An arginine held between two acidic side chains, one from each antibody chain, marked the modelled site on the addiction module toxin RelE from the Patescibacteria group.

Target sequence: MNHFDSLPEFEREFKRLSKRYHSLRQDFNDLEDVLRVLPTGSGKNFTIIYHSEKVKLVKVRLACKSLRGRSIRVIYAYHNDAAAFVYIEMYFKGDKTNENRERIKNYLKG

Starting antibody Fv: VH: QVQLVQSGAEVKKPGASVKVSCKAFGYTFTNKEIHWVRQAPGQGLEWVGWIDPSNGETKYAQKFQGRVTMTRDTSISTAYMELSRLRSDDTAVYYCARFPMGDGDDDEDVWGQGTMVTVSS VL: DIQMTQSPSSVSASVGDRVTIACRASQDGLFAVNWYQQRPGKAPQLLIYAANKLYSGVPSRFSGSGSGTDFTLTINSLQPEDFATYYCQQLLFDPITFGGGTKLEIK

In silico complex, binder last:
């Protein structure tokens, strides 16, 4: 049984973006359905950006019906031992070009 | 074709400032970070910082904090790096670059041609 | 900060040789590691990205491997145009860091 959790920063980002893009809650639910089967996904829409023995961080190009494309990015951690997901960041490519590296650094520290 | 084209070589005295430009062609300028890297003669590559052209956010290497300012003008697809209080060990070729970031949309390696900055009295 | 320790600092080789260049990261878990070739007076050019992916237009005699802390660039059957300086780069964490370089010279 997979466990899904989120950083407080992710939750704030998700809420803000969901007000702007009304399909986003369903789009995110679709992502979780994929992750239950393939924890690190497959293909060009999932990019492993960090890989240690116990944790992988994955960057997702999320399909968003309201945007007619894949301009939403999700960063999550998959913890192998616990079969647990932690969502780290959600952002729209129109707002920033890349993920928050400092948040990732702090997450991996502690 | 995707290109980064930089301003020409500069000769400066110690204590002066230099501002190098980097104009982007062939892609949506606001989609990718612009990184600045320098290389002193006979030396390796040293990261200076990056700018996010979409919102103007910057990050600088600690040794340049307080002396470097990175800006951009999205109307002309141009990034700038200004280095102040120059000293002789700032003599280097300065590159702007895009690095492949695993974004999936555009993983092209693009470097500007380099701008030689010479600081001498 | 992540240090990228590159070895050897120089290597002398002949056309046709197989050359291996190593890069060790000071922290585990890296995957976003690039390899660049730089000729004198030119900007660096990408050979390998994401540790092991061959960049478009790069000859197949170049290959990359590794994950975590240990990364390797291999050049099979060295050609005259391969005599240059090679750099590894990590780009997951700020500050972005490069290896110290490996100068490949003709014997």
């Amino acid at each position: 049984m997979n466990h899904f959790d989120s950083l407080p920063e992710f939750e704030r980002e998700f809420k803000r973006l969901s007000k702007r893009y009304h399909s986003l809650r369903q789009d995110f639910n679709d992502l979780e359905d994929v992750l239950r089967v393939l924890p690190t996904g497959s293909g060009k829409n999932f990019t492993i950006i960090y890989h240690s023995e116990k944790v992988k961080l994955v960057k997702v190009r999320l399909a968003c019906k309201s945007l007619r494309g894949r301009s939403i990015r999700v960063i999550y951690a998959y913890h192998n031992d616990a079969a647990a997901f932690v969502y780290i960041e959600m952002y729209f490519k129109g707002d920033k070009t890349n993920e928050n590296r400092e948040r990732i650094k702090n997450y991996l520290k502690g | 074709q995707v290109q980064l084209v930089q301003s020409g070589a500069e000769v400066k005295k110690p204590g002066a400032s230099v501002k190098v430009s980097c104009k982007a062609f062939g892609y949506t300028f606001t989609n990718k970070e612009i990184h600045w890297v320098r290389q002193a003669p006979g030396q390796g590559l040293e990261w200076v910082g990056w700018i996010d052209p979409s919102n103007g956010e910057t990050k600088y290497a600690q040794k340049f904090q307080g002396r470097v300012t990175m800006t951009r003008d999205t109307s002309i697809s141009t990034a700038y790096m200004e280095l102040s209080r120059l000293r002789s060990d700032d003599t280097a070729v300065y590159y702007c670059a895009r690095f492949p970031m695993g974004d999936g949309d555009d993983d092209e390696d693009v470097w500007g041609q380099g701008t030689m900055v010479t600081v001498s009295s | 900060d992540i240090q990228m320790t590159q070895s050897p600092s120089s290597v002398s080789a002949s056309v046709g040789d197989r050359v291996t260049i190593a890069c060790r990261a000071s922290q585990d878990g890296l995957f976003a590691v690039n390899w660049y070739q730089q000729r004198p007076g030119k900007a660096p050019q990408l050979l390998i990205y994401a540790a092991n992916k061959l960049y478009s237009g790069v000859p197949s005699r170049f290959s990359g491997s590794g994950s975590g802390t240990d990364f390797t660039l291999t050049i099979n059957s060295l050609q005259p145009e391969d005599f240059a300086t090679y750099y590894c780069q990590q780009l997951l964490f700020d500050p972005i860091t490069f290896g110290g370089g490996t100068k490949l010279e003709i014997k």

All structures and effects were computed, and none was checked by experiment. Residues were numbered sequentially along each chain, with the antibody's labelled heavy or light.

The starting design served as the first reference. Its heavy chain met the target loop from Lys93 to Thr97 and a basic patch around target Lys59, Arg61 and Arg73. Its light chain covered a hydrophobic strand and the helix bearing that shared arginine, target Arg101.

Candidate 1 combined heavy D52K with light G29P, and the predicted effect was strongly negative. Heavy Asp52 had hydrogen-bonded to target Thr97, while light Gly29 had paired backbone to backbone with target His51. The candidate could not be placed reliably. Lysine may have crowded the target loop, or proline may have disrupted the backbone pairing, but the two swaps were not separated.

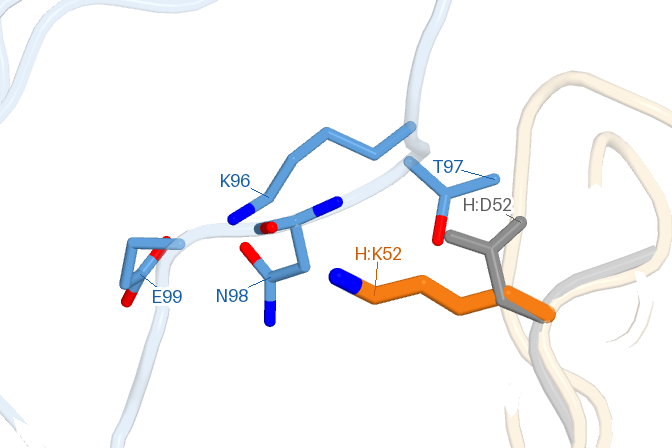
Heavy D52K is overlaid on the reference pose, with the old side chain gray, the new one orange and target Lys96 to Glu99 blue. Only one of the repeated predictions is pictured each time, with dashes for its possible hydrogen bonds; only those that persist from model to model count as bonds in the text.

Heavy P53R, in candidate 2, had a neutral predicted effect. This CDR-H2 proline had only grazed target Thr97, and arginine found no lasting partner. Nearby, heavy Asn31 traded a hydrogen bond to target Lys93 for bonds to Gly94 and Thr97, without net benefit.

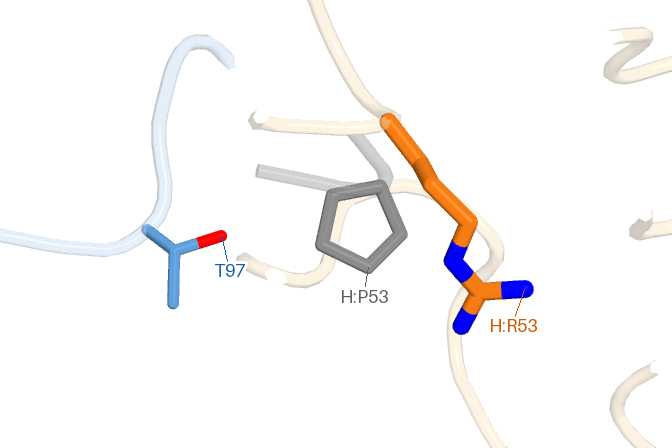
Heavy P53R is shown beside target Thr97.

Candidate 3 carried heavy D52N and left the prediction essentially unchanged. Asparagine gave up the aspartate's hydrogen bonds to target Thr97 and merely brushed Lys96 and Thr97, while heavy Met101 came to rest against target Asn98. The charge thus seemed dispensable when the side chain kept its size.

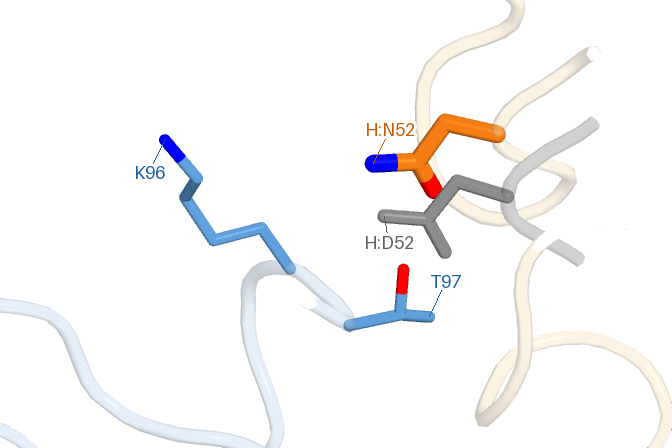
Heavy D52N is shown with target Lys96 and Thr97.

For heavy D52H, candidate 4, the predicted effect was strongly negative. No dependable pose emerged to show what replaced the bonds to target Thr97. Since asparagine had been tolerated, the bulk or shape of the ring was a likelier cause than the lost charge.

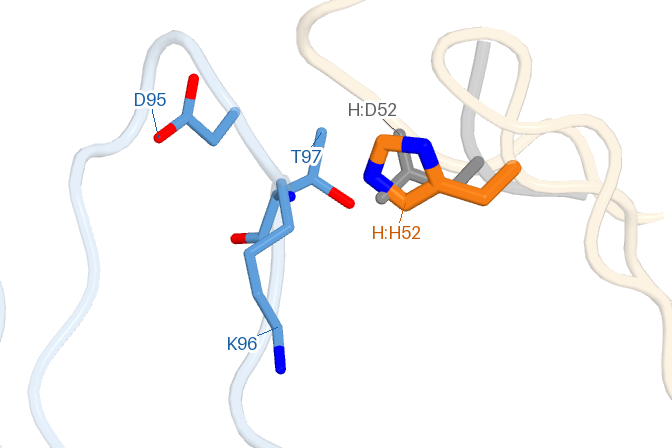
Heavy D52H appears with target Asp95, Lys96 and Thr97.

Candidate 5, heavy H35E, had a large negative predicted effect. Histidine had made only glancing contact with target Arg101. Although an acid might seem suited to that neighbour, the complex could not be modelled with confidence, and the contacts did not explain the loss.

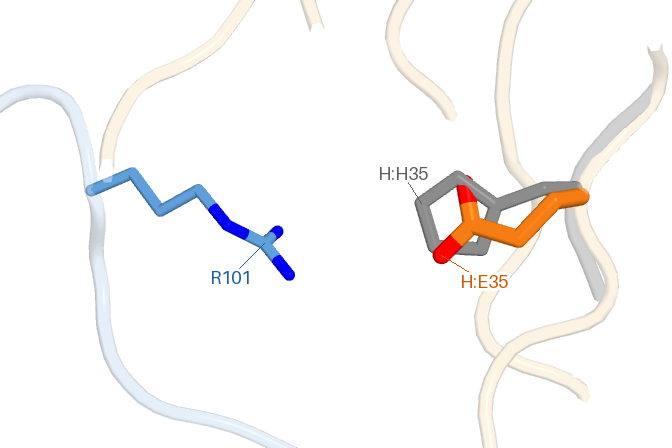
Heavy H35E is overlaid on the reference pose near target Arg101.

Candidate 6 introduced light F31A, with a strongly positive predicted effect, and became the reference. The CDR-L1 phenylalanine had leaned on target Ile48, whereas alanine lay against both Ile48 and Ile49. New backbone hydrogen bonds ran from heavy Asp103 to target Arg61 and from light Asp94 to target Lys105, although heavy Asn31 lost its bond to target Lys93. The smaller side chain probably let the antibody settle closer to the strand.

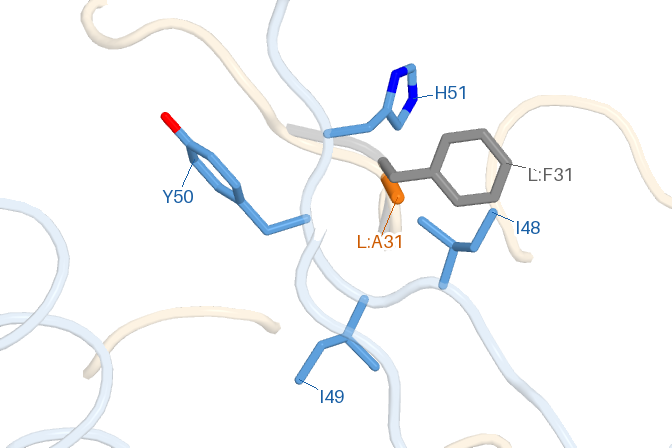
Light F31A is shown along target Ile48, Ile49, Tyr50 and His51.

Heavy D103T and light D28N together gave candidate 7 a negative predicted effect. In CDR-H3, threonine contacted target Thr47, Ile49 and Lys59 but lacked the aspartate's salt bridge to Lys93 and backbone bonds to Arg61 and Arg73. Light position 28 stayed at the fringe, near target Tyr50. Losing an acid beside the basic patch was a plausible cause, though neither swap was tested alone.

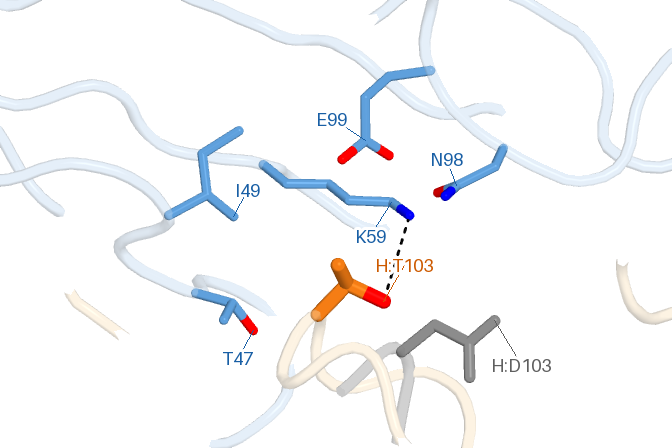
Heavy D103T is shown among target Thr47, Ile49, Lys59, Asn98 and Glu99, with the reference overlaid on the new pose.

With light L92W, candidate 8, the predicted effect was negative. The CDR-L3 leucine had nestled against target Ile49 and Tyr50. Tryptophan kept Ile49 but left Tyr50 for target Lys59 and Glu99, and hydrogen bonds shifted elsewhere, including loss of the one from light Asp94 to target Lys105. The larger ring apparently fitted this hydrophobic spot less well.

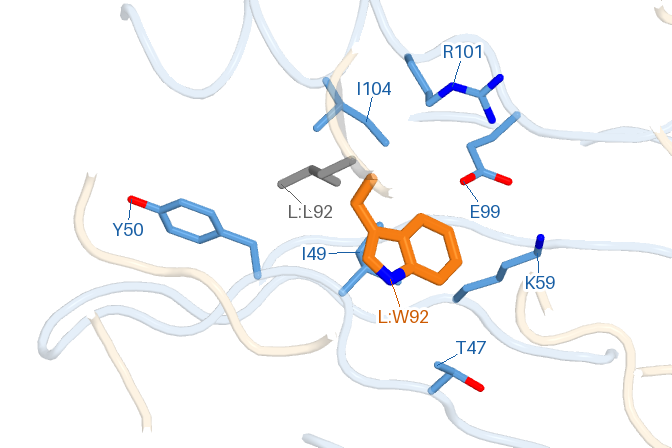
Light L92W appears amid target residues including Ile49, Tyr50, Lys59 and Glu99.

Candidate 9 paired heavy N31E with heavy E33N, and its positive predicted effect made it the reference. Heavy position 31 skimmed target Lys93 and Thr97 both before and after. Heavy position 33 exchanged a salt bridge with target Arg101 for a hydrogen bond to Thr97, and CDR-H3 contacts rearranged, with heavy Asp105 gaining a salt bridge to target Lys59. A short amide may have suited the target loop better, but the gain could be assigned only to the pair.

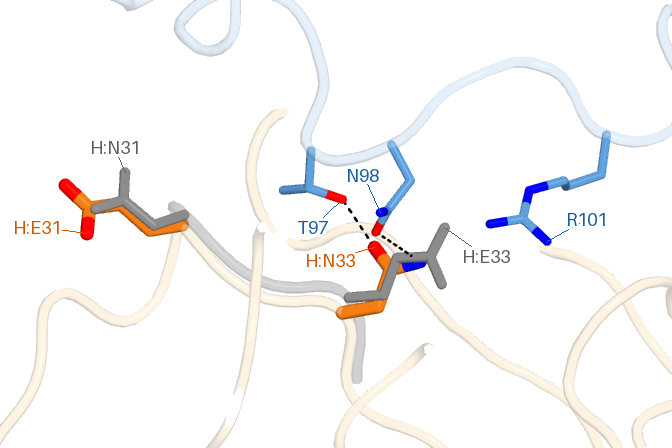
Heavy E33N and N31E are shown with target Thr97, Asn98 and Arg101.

In candidate 10, heavy D105Q produced a negative predicted effect. Aspartate had formed salt bridges with target Lys59, Arg73 and Lys93. Glutamine lay against target Arg61 and Arg73 and hydrogen-bonded to the latter, but neutral contacts seemed a poor substitute for charge in so basic a patch.

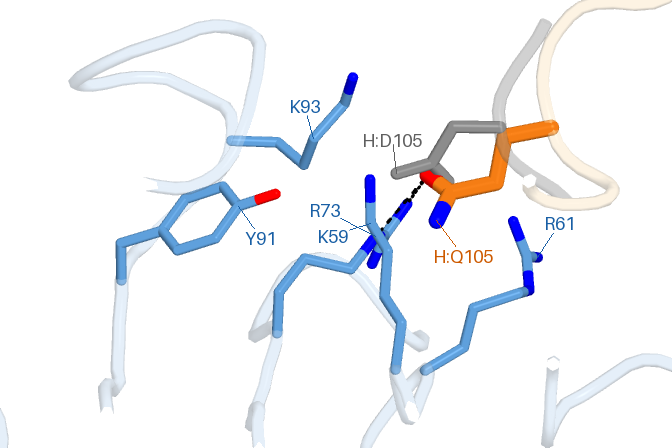
Heavy D105Q is shown facing target Lys59, Arg61, Arg73, Tyr91 and Lys93.

Heavy T30R made no appreciable difference to the prediction for candidate 11. Threonine had just reached target Thr97, and arginine only brushed Gly94 and Thr97, consistent with a position at the rim of the interface.

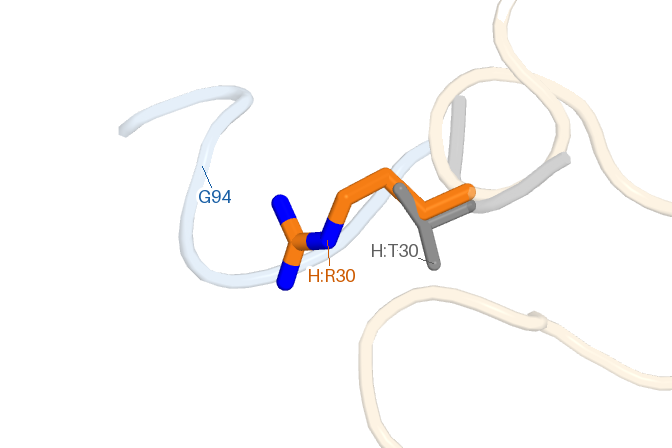
Heavy T30R appears beside target Gly94.

Candidate 12 carried light A32R, had a positive predicted effect and took over as the reference. Alanine had made no stable contact, whereas arginine stretched along target Ile49 and formed a salt bridge with Glu99. Light Leu92 also regained contact with target Ile49. These gains apparently outweighed the nearby positive charges of target Lys59 and Arg101, and the loss of hydrogen bonds from the light backbone to Arg101.

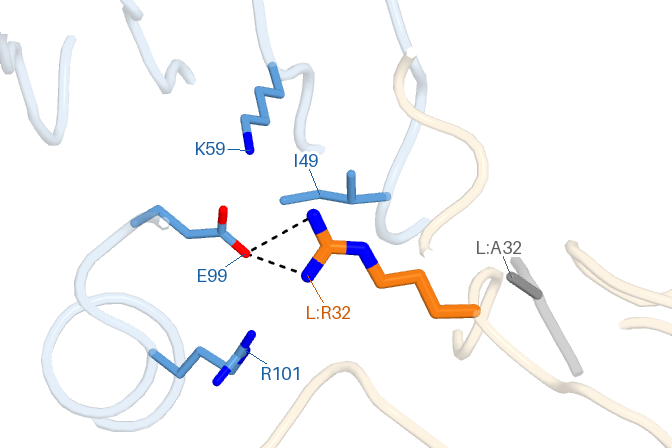
Light A32R is shown among target Ile49, Lys59, Glu99 and Arg101.

The predicted effect of heavy K32Y, candidate 13, was neutral. Lysine and tyrosine alike made only marginal contact with target Thr97, and an added backbone hydrogen bond from heavy Glu31 to target Lys93 brought no evident advantage.

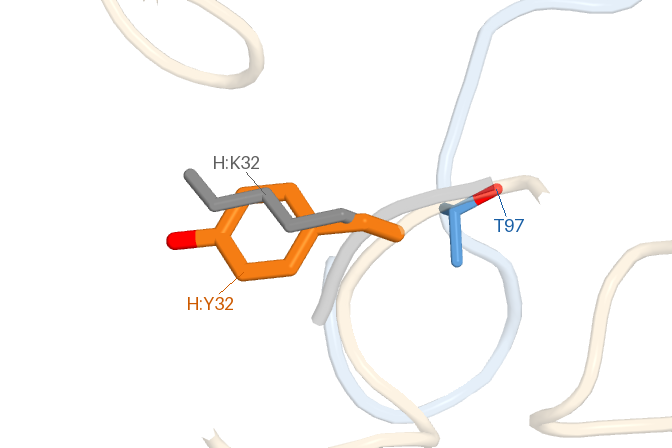
Heavy K32Y is shown next to target Thr97.

Candidate 14 made the swap heavy D105S, for a negative predicted effect. In the reference, aspartate bridged to target Lys59, Arg61 and Arg73, while serine scarcely reached Arg61. Both a longer and a shorter neutral residue had now fallen short, which pointed to the charge as the important feature.

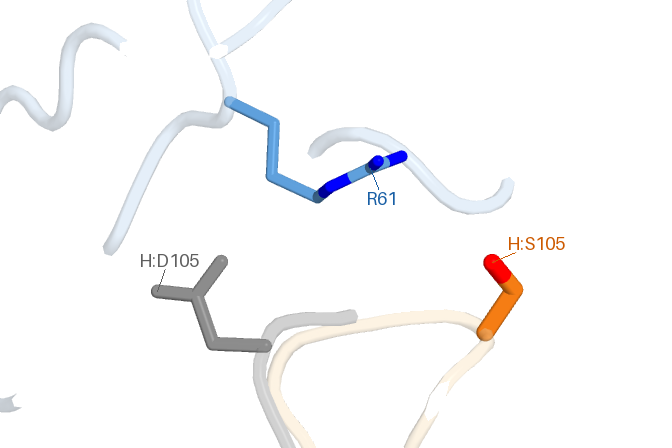
Heavy D105S is shown near target Arg61, with the reference overlaid on the new pose.

For candidate 15, heavy N55K, the predicted effect was negative. Asparagine had hydrogen-bonded to the backbone of target Asp95. Lysine rested against that residue without forming a salt bridge, and light Leu92 lost contact with target Ile49. A well-placed hydrogen bond seemed worth more here than a nearby opposite charge.

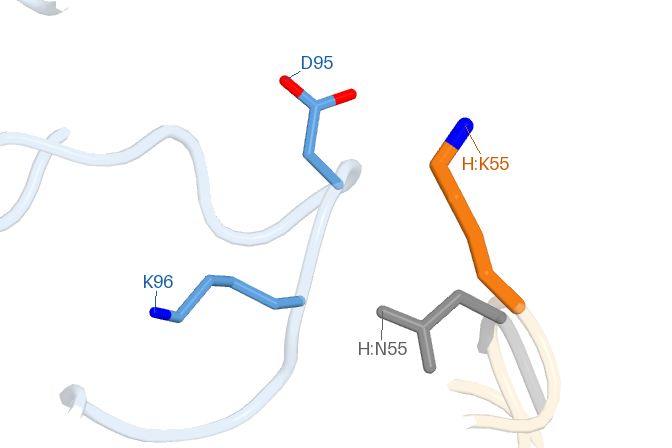
Heavy N55K appears with target Asp95 and Lys96.

Candidate 12 was the best design overall, carrying heavy N31E and E33N with light F31A and A32R. It was predicted to be far better than the start, and its interface was modelled with confidence.

Final antibody Fv: VH: QVQLVQSGAEVKKPGASVKVSCKAFGYTFTEKNIHWVRQAPGQGLEWVGWIDPSNGETKYAQKFQGRVTMTRDTSISTAYMELSRLRSDDTAVYYCARFPMGDGDDDEDVWGQGTMVTVSS VL: DIQMTQSPSSVSASVGDRVTIACRASQDGLARVNWYQQRPGKAPQLLIYAANKLYSGVPSRFSGSGSGTDFTLTINSLQPEDFATYYCQQLLFDPITFGGGTKLEIK

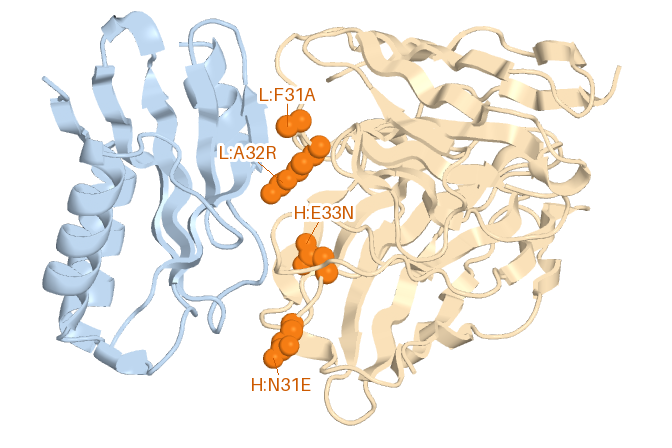
The whole final complex is shown with the target pale blue, the antibody pale orange and the side chains that differ from the start as orange spheres.

Against the target's basic patch, the predictions favored acids in CDR-H3, most clearly heavy Asp105 and probably heavy Asp103. Along the hydrophobic strand they favored a small residue at light 31, leucine over tryptophan at light 92, and an arginine at light 32 that could reach across target Ile49 to Glu99. At the target loop from Asp95 to Asn98, they preferred compact polar side chains: aspartate or asparagine at heavy 52, asparagine at heavy 55, and asparagine at heavy 33, which was tested only alongside heavy Glu31. The target helix was engaged by the ring of light Phe93 and by salt bridges from light Asp94 and heavy Lys59, none of which was varied, while light Gly29 paired with the backbone of target His51. The predictions disfavored bulk at heavy 52, light 31 and light 92, a neutral residue at heavy 105, glutamate at heavy 35 and lysine at heavy 55.